# Side-chain substitutions in a nanobody against a *Deinococcus* RelE/ParE family toxin

A surface that mixes small side chains with exposed carboxylates poses a chemical problem: a binder must cover shallow patches without stranding charges away from water. The site studied here, on a type II toxin-antitoxin system RelE/ParE family toxin from *Deinococcus*, was such a surface. All structures and binding effects below were computed, and none was measured.

Target sequence: MPTHTIAFDPGAQADLNKLDPTTRTQIDKALVRLASNPNLGKPLKKPLAGLYSLHAARKRYRIVYDIDTASATITVLAIGARQSGKRSDPYATTRRRA

Starting nanobody: QVQLVESGGGLVQAGGSLRLSCAASGLDVSDYNGGWFRQAPGKEREFVAAITWNGLTNYADSVKGRFTISRDNSKNTQYLQMNSLKPEDTAVYYCAARYRRGYSGGGAERYWGQGTQVTVSS

Backbone model:
């Protein structure tokens, strides 16, 4: 598969900018891997069906993204620590940003 | 209704240049990922170039360095500048647009133009 261009929605860019340096490094490495292998993440279920999630930073973080394989483009929608039931949870964040 | 209308195709000698245009209506190109694809007879449609809503570009290896995708938001139009054309570039070229989020408002549907023929003679 060709290397995919990674674009960030404004909210996801803000998420990225808030990360501490150690976590940011791990997320950047995961994004490089994702660009080269878009199938690394897992498809999400309702209500986020059609989107994908990649676990990163020792499985504590999620990168939520959309894939357009035909144009080799990935759009990152949210990045955050998994916090089930909380407003800051990346899946909850993605739903609000939609 | 969304419409994408290509223009600028034609017959050109190898080594020449063409500029394709794709005028959009019913959508705002600044909210969409734009693209160009092509299909030669007997072959599958293949990716040529893409531009994200925020200006990042991506190209098929076969056209890198020769083709440039661009966009003019004020004219709601995207372009494909094709330089150093080869006979292998002969195809019907299609403009495409896909909403920047694959999950918004009913999914990640891609809109297509009707296509414009580009023929490169040796």
């Amino acid at each position: 598969m060709p290397t995919h261009t990674i674009a960030f929605d404004p909210g996801a860019q803000a998420d990225l900018n808030k990360l501490d340096p150690t976590t940011r490094t791990q997320i950047d490495k995961a994004l490089v891997r994702l660009a080269s292998n878009p199938n690394l993440g897992k498809p999400l279920k309702k209500p986020l069906a059609g989107l994908y999630s990649l676990h990163a930073a020792r499985k504590r973080y999620r990168i939520v993204y959309d894939i357009d394989t035909a144009s080799a483009t990935i759009t990152v929608l949210a990045i955050g620590a998994r916090q089930s039931g909380k407003r800051s949870d990346p899946y909850a964040t993605t739903r609000r940003r939609a | 209704q969304v419409q994408l209308v290509e223009s600028g195709g034609g017959l050109v000698q190898a080594g020449g240049s063409l500029r394709l245009s794709c005028a959009a209506s019913g959508l705002d190109v600044s909210d969409y990922n734009g693209g160009w694809f092509r299909q030669a007879p007997g072959k599958e449609r293949e990716f040529v170039a893409a531009i994200t809503w925020n200006g990042l570009t991506n190209y098929a290896d076969s056209v890198k360095g020769r083709f440039t995708i661009s966009r003019d938001n004020s004219k709601n139009t995207q372009y494909l500048q094709m330089n150093s054309l080869k006979p292998e570039d002969t195809a019907v070229y299609y403009c495409a647009a896909r909403y920047r989020r694959g999950y918004s408002g009913g999914g990640a549907e891609r809109y297509w133009g009707q296509g414009t023929q580009v023929t490169v003679s040796s």

Numbering is sequential along each chain, without an antibody numbering scheme. Residues belong to the nanobody unless marked as the target's.

Initially, framework residues Phe37 and Phe47 lay against target Ala70 and Ser71, while CDR2 covered target Thr5, Ala7 and Phe8. In CDR3, Arg100 and Arg101 paired with target Asp9, Arg98 with target Asp66, and Arg110 with target Asp68.

## Design 1: Asn33 to Leu, Gly34 to Leu, Ala108 to Val

In CDR1, Asn33 only grazed target Thr73 and Thr75; neither Gly34 nor Ala108 in CDR3 made lasting contact. Together, the substitutions were predicted to boost binding greatly, and this became the running best. Leu33 packed against target Thr73, whose methyl group plausibly suits a nonpolar neighbor. Trp53 gained a hydrogen bond to the target's Phe8 backbone, and Arg100 reached target Pro10. Leu34 and Val108 stayed off the target, so any contribution from them was probably indirect.

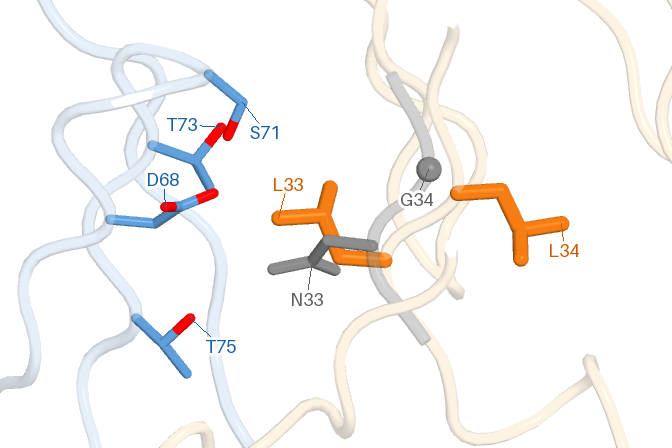
Asn33 to Leu and Gly34 to Leu near target Thr73 and Thr75, with old side chains gray, new ones orange and target residues blue. Each close-up shows one of several predicted models, with close polar atoms joined by dashes; the discussion ignores those that don't recur across predictions.

## Design 2: Leu33 to Asn, Leu56 to Gln, Arg110 to Tyr

Leu33 rested on target Thr73, Leu56 in CDR2 on target Thr5, and Arg110 formed a salt bridge with target Asp68. The variant was a far poorer predicted binder than design 1, with no reliable placement on the target. Losing nonpolar packing and a charge pair could both have contributed.

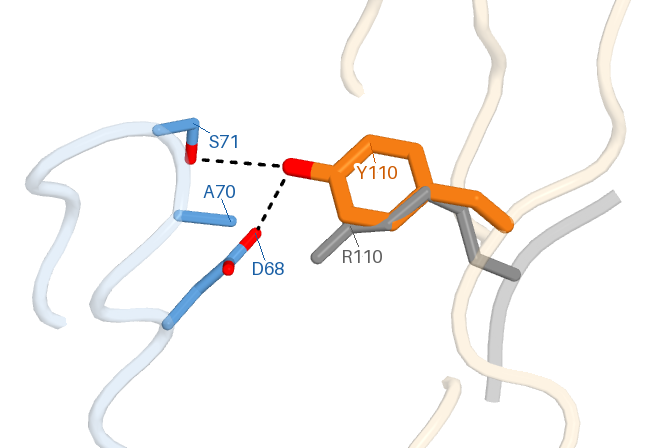
Arg110 to Tyr beside target Asp68, Ala70 and Ser71.

## Design 3: Ala50 to Val, Leu56 to Ala, Tyr103 to Asn

Ala50 in CDR2 brushed target Ser71, Leu56 covered target Thr5, and Tyr103 in CDR3 lay against target Leu51. These changes were predicted to diminish binding. Val50 packed against target Ser71, but Asn58 lost its hydrogen bond to that residue's backbone. Ala56 scarcely reached the target and Asn103 disengaged. Although Ser104 took up contact with target Leu51, the smaller side chains probably covered too little.

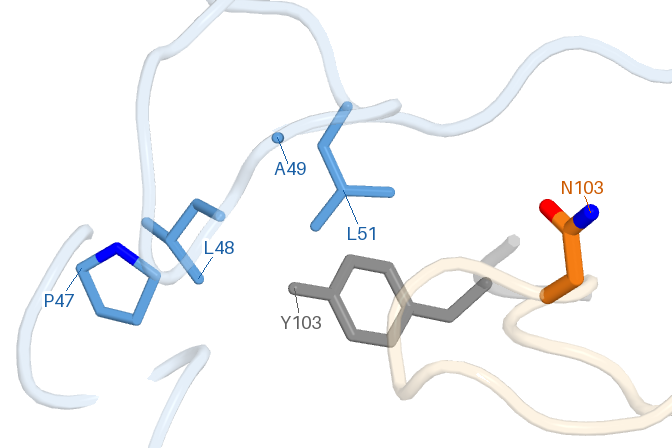
Tyr103 to Asn near target Pro47, Leu48 and Leu51.

## Design 4: Leu33 to Asn, Gly106 to Ala, Val108 to Ala

Of the replaced residues, only Leu33 engaged the target, at Thr73. This design was predicted to bind more weakly than the running best. Asn33 made only glancing contact, and the gains at Trp53 and Arg100 disappeared. Leu34 alone therefore seemed insufficient to explain design 1, although Ala106 complicated the comparison.

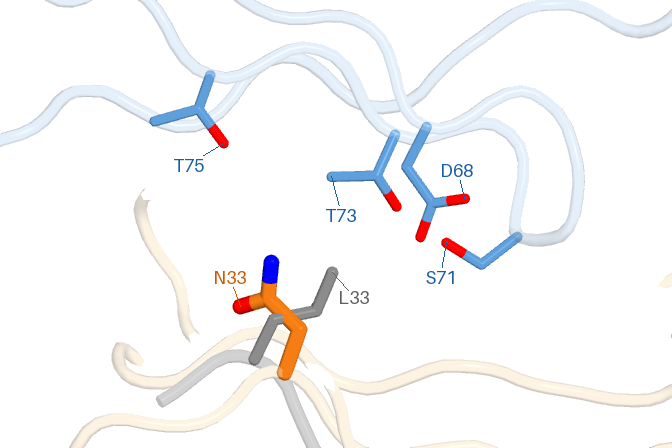
Leu33 to Asn beside target Thr73 and Thr75.

## Design 5: Arg100 to Gln, Tyr103 to Leu, Arg110 to Asn

Arg100 paired with target Asp9, touched target Pro10 and hydrogen-bonded through its backbone to target Thr75. Tyr103 met target Leu51, and Arg110 target Asp68. Predicted binding diminished sharply, and no dependable complex emerged. Neutral amides can donate hydrogen bonds but cannot offset carboxylate charge, a likely cost at both arginine positions.

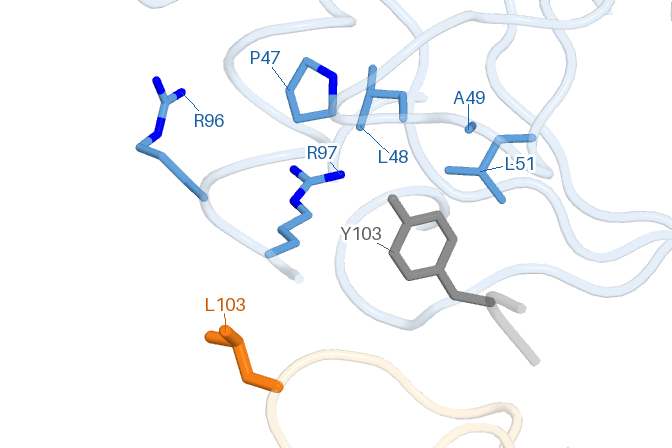
Tyr103 to Leu, overlaid on the earlier pose, near target Leu48 and Leu51.

## Design 6: Leu33 to Phe, Thr57 to Ile, Arg110 to Gln

Leu33 contacted target Thr73, Thr57 in CDR2 skimmed target Thr5, and Arg110 bridged to target Asp68. A much poorer predicted binder resulted, its position unresolved. The added nonpolar bulk may have fitted badly, or simply failed to compensate for the missing salt bridge.

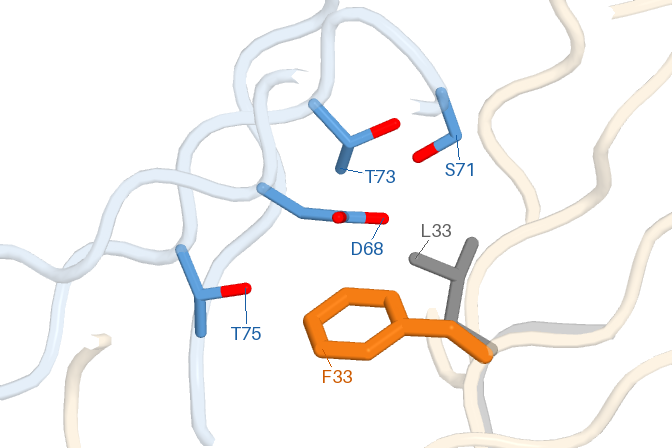
Leu33 to Phe, overlaid on the earlier pose, near target Asp68 and Thr73.

## Design 7: Leu33 to Arg, Tyr103 to Phe, Arg110 to Glu

The original side chains met target Thr73, Leu51 and Asp68, respectively. The variant was predicted to bind far more weakly and could not be placed reliably. Glu110 would face a like charge at target Asp68, and a new arginine at position 33 did not rescue the combination.

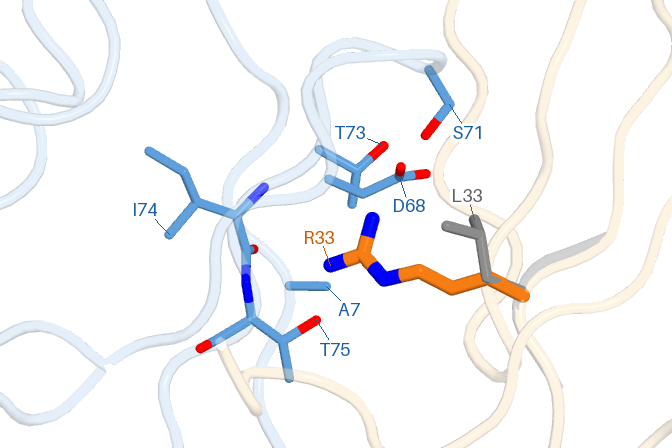
Leu33 to Arg, overlaid on the earlier pose, near target Asp68, Thr73 and Thr75.

## Design 8: Arg100 to Lys, Arg101 to Tyr, Glu109 to Arg

Both arginines paired with target Asp9, and Arg101 also lay against target Leu77 and Arg97; Glu109 had no persistent partner. The set was predicted to diminish binding. Lys100 held none of arginine's contacts firmly, and Arg109 found no partner. Tyr101 hydrogen-bonded to target Asp9 and packed against target Leu77 and Ala98. Asn54 replaced Trp53 in bonding to the target's Phe8 backbone. Losing both salt bridges to target Asp9 was a plausible cause.

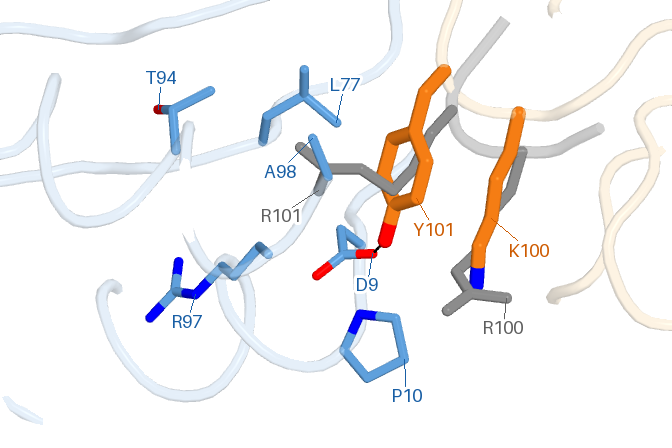
Arg101 to Tyr and Arg100 to Lys near target Asp9, Pro10 and Leu77.

## Design 9: Asn54 to Leu, Arg101 to Ser, Arg110 to Gln

Asn54 in CDR2 lightly touched target Phe8, while Arg101 and Arg110 paired with target Asp9 and Asp68. Against design 1, still the running best, this was a far poorer predicted binder, lacking a credible bound arrangement. Besides the lost charges, serine was probably too short to cover target Leu77.

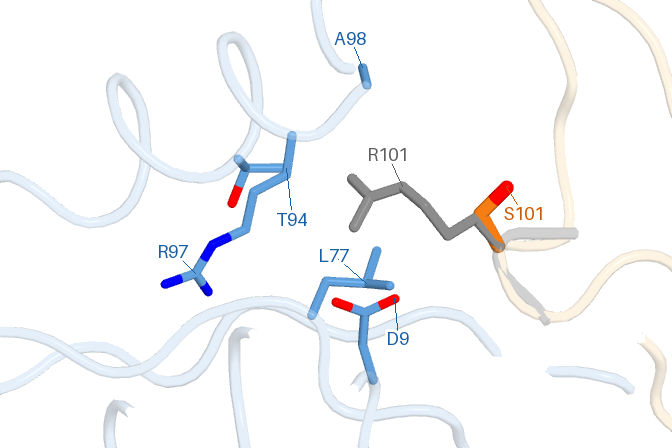
Arg101 to Ser, overlaid on the earlier pose, near target Asp9 and Leu77.

## Design 10: Thr52 to Val, Arg100 to Pro, Ser104 to Gly

Thr52 in CDR2 sat against target Ala7, Arg100 engaged target Asp9, Pro10 and Thr75, and Ser104 grazed target Gly50. The substitutions were predicted to diminish binding severely, leaving the complex undefined. Proline has neither a charge nor a backbone NH, and together with Gly104 it may have reshaped CDR3.

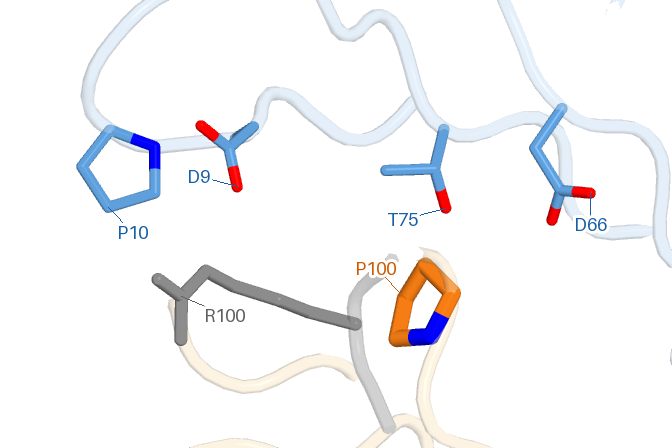
Arg100 to Pro beside target Asp9, Pro10 and Thr75.

## Design 11: Arg101 to Val, Gly102 to Asn, Arg110 to Lys

Arg101 spanned target Asp9, Leu77 and Arg97, Gly102 just reached target Asp66, and Arg110 paired with target Asp68. This design was predicted to bind much more weakly, with no trustworthy orientation. Lysine preserved the charge at position 110 but lacked arginine's flat, multiply hydrogen-bonding head. Shortening residue 101 or crowding position 102 could equally have been responsible.

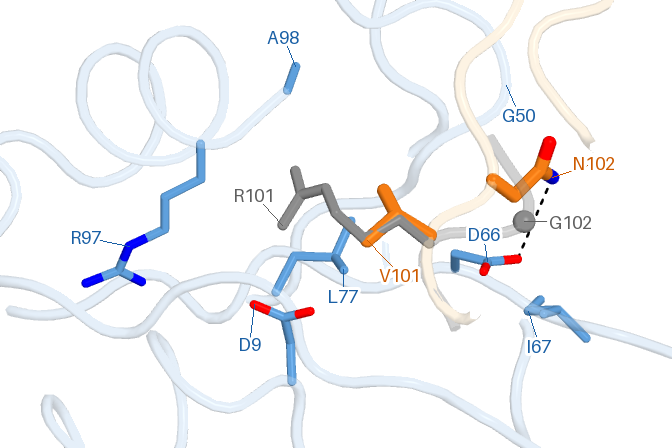
Arg101 to Val and Gly102 to Asn near target Asp9, Asp66 and Leu77.

## Design 12: Leu33 to Asn, Trp53 to Tyr, Val108 to Ala

Trp53 covered target Ala7, Phe8 and Thr75 and bonded to the Phe8 backbone. Leu33 touched target Thr73, and Val108 was free of the target. The result was a far poorer predicted binder. Asn33 lost contact, and Tyr53 only skimmed target Phe8, Asp9 and Pro10. Design 4 shared both reversions yet suffered less, suggesting that the broad indole ring mattered.

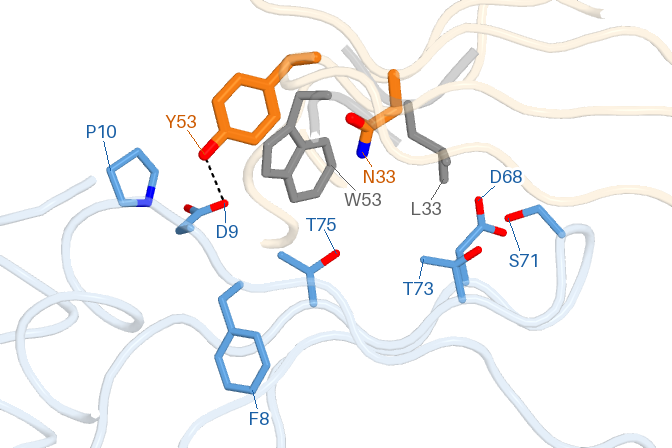
Trp53 to Tyr and Leu33 to Asn near target Phe8, Thr73 and Thr75.

## Design 13: Ala50 to Glu, Asn58 to Arg, Arg98 to Lys

Ala50 bordered target Ser71, whose backbone accepted a hydrogen bond from Asn58 in CDR2. Arg98 bridged target Asp66 and Asp68. Predicted binding diminished greatly, and no convincing complex formed. Lysine may span two carboxylates less well than arginine, and the larger charged residues may have crowded target Ser71.

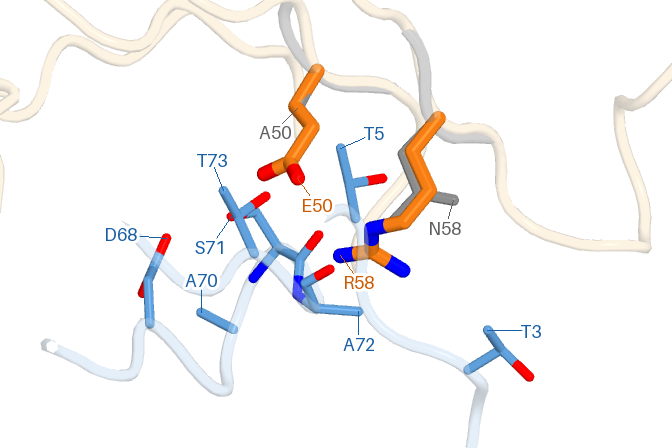
Asn58 to Arg and Ala50 to Glu, overlaid on the earlier pose, near target Ser71 and Ala72.

## Design 14: Asn58 to Gly, Arg98 to Ser, Tyr103 to Phe

Asn58 held the target's Ser71 backbone, Arg98 its Asp66 and Asp68, and Tyr103 its Leu51. Far weaker binding was predicted, without a settled position. Phenylalanine retained the ring, so the missing hydrogen bond and salt bridges seemed the likelier causes.

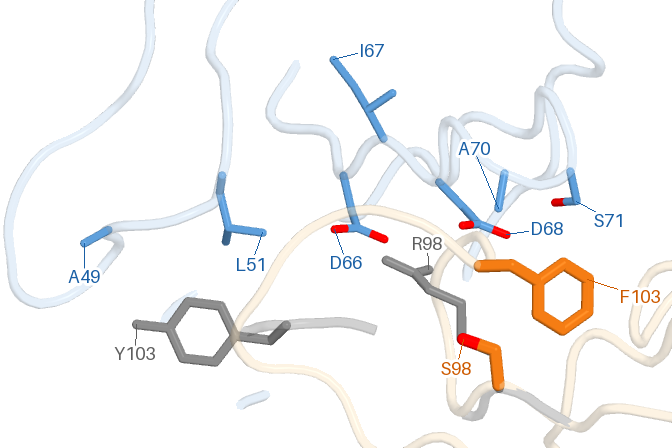
Tyr103 to Phe and Arg98 to Ser, overlaid on the earlier pose, near target Leu51, Asp66 and Asp68.

## Design 15: Asn58 to Ser, Arg98 to Tyr, Arg100 to His

Asn58 bonded to target Ser71, while the two arginines between them engaged target Asp9, Asp66 and Asp68. The variant was a much poorer predicted binder and could not be positioned with confidence. Tyrosine and mostly neutral histidine would leave this acidic patch poorly compensated.

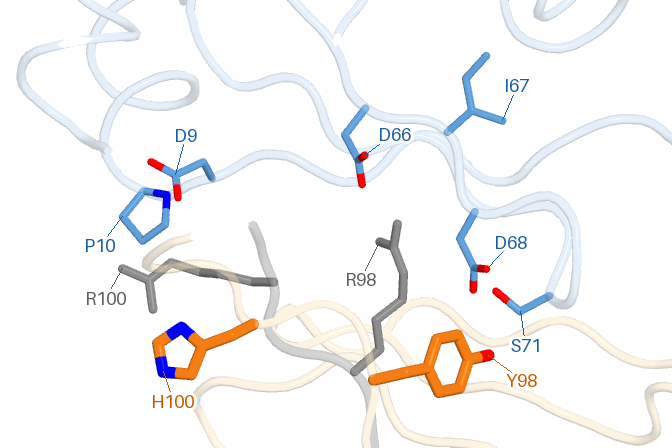
Arg98 to Tyr and Arg100 to His, overlaid on the earlier pose, near target Asp9, Asp66 and Asp68.

## Design 16: Asn54 to Gln, Leu56 to Val, Arg101 to Tyr

Asn54 hardly reached target Phe8, Leu56 rested on target Thr5, and Arg101 met target Asp9, Leu77 and Arg97. The combination was predicted to bind more tightly and became the running best. The longer Gln54 packed against target Phe8 and hydrogen-bonded to its backbone and to target Gln13. Val56 kept the contact with target Thr5, and Tyr101 lay against target Asp66, Leu77 and Ala98. Unlike in design 8, Arg100 still paired with target Asp9, which may have made the second arginine dispensable. No substitution could be credited individually.

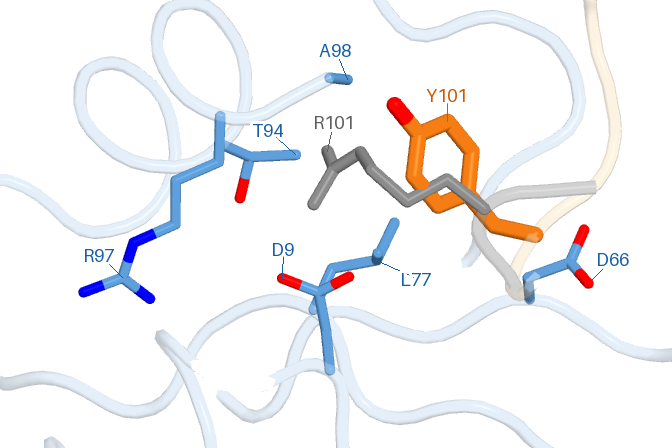
Arg101 to Tyr near target Asp66, Leu77 and Ala98.

## The resulting nanobody and the preferences of the site

Design 16, which carried forward the substitutions of design 1, was the best overall and a far better predicted binder than the starting nanobody.

Final sequence: QVQLVESGGGLVQAGGSLRLSCAASGLDVSDYLLGWFRQAPGKEREFVAAITWQGVTNYADSVKGRFTISRDNSKNTQYLQMNSLKPEDTAVYYCAARYRYGYSGGGVERYWGQGTQVTVSS

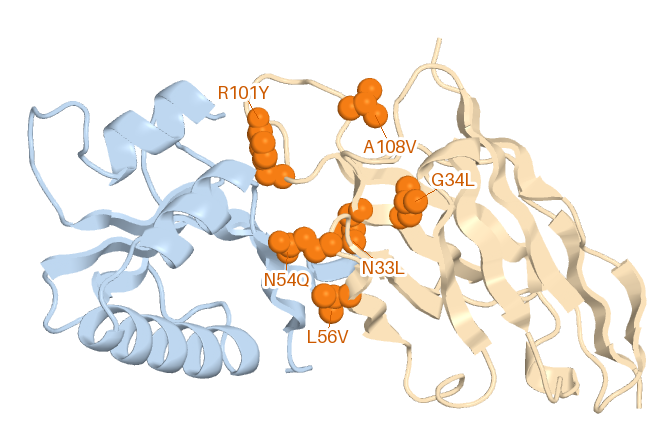
The final complex, with the target pale blue, the binder pale orange and side chains that differ from the start as orange spheres.

The predictions favored arginines at 98, 100 and 110, facing target Asp66, Asp9 and Asp68. Every design replacing any of them fared worse, even with lysine, although other substitutions always accompanied the change. Around these charges, the favored design placed Leu33 on target Thr73, Trp53 across target Ala7, Phe8 and Thr75, Val56 on target Thr5, and Tyr101 against target Leu77, with both framework phenylalanines retained. The amides of Gln54 and Asn58 bonded to exposed target backbone at Phe8 and Ser71.

The predictions argued against leaving the target's aspartates unpaired, shrinking the tryptophan, or returning position 33 to asparagine. Further negative charge near target Asp68, which Glu109 already approached, would also be expected to weaken binding.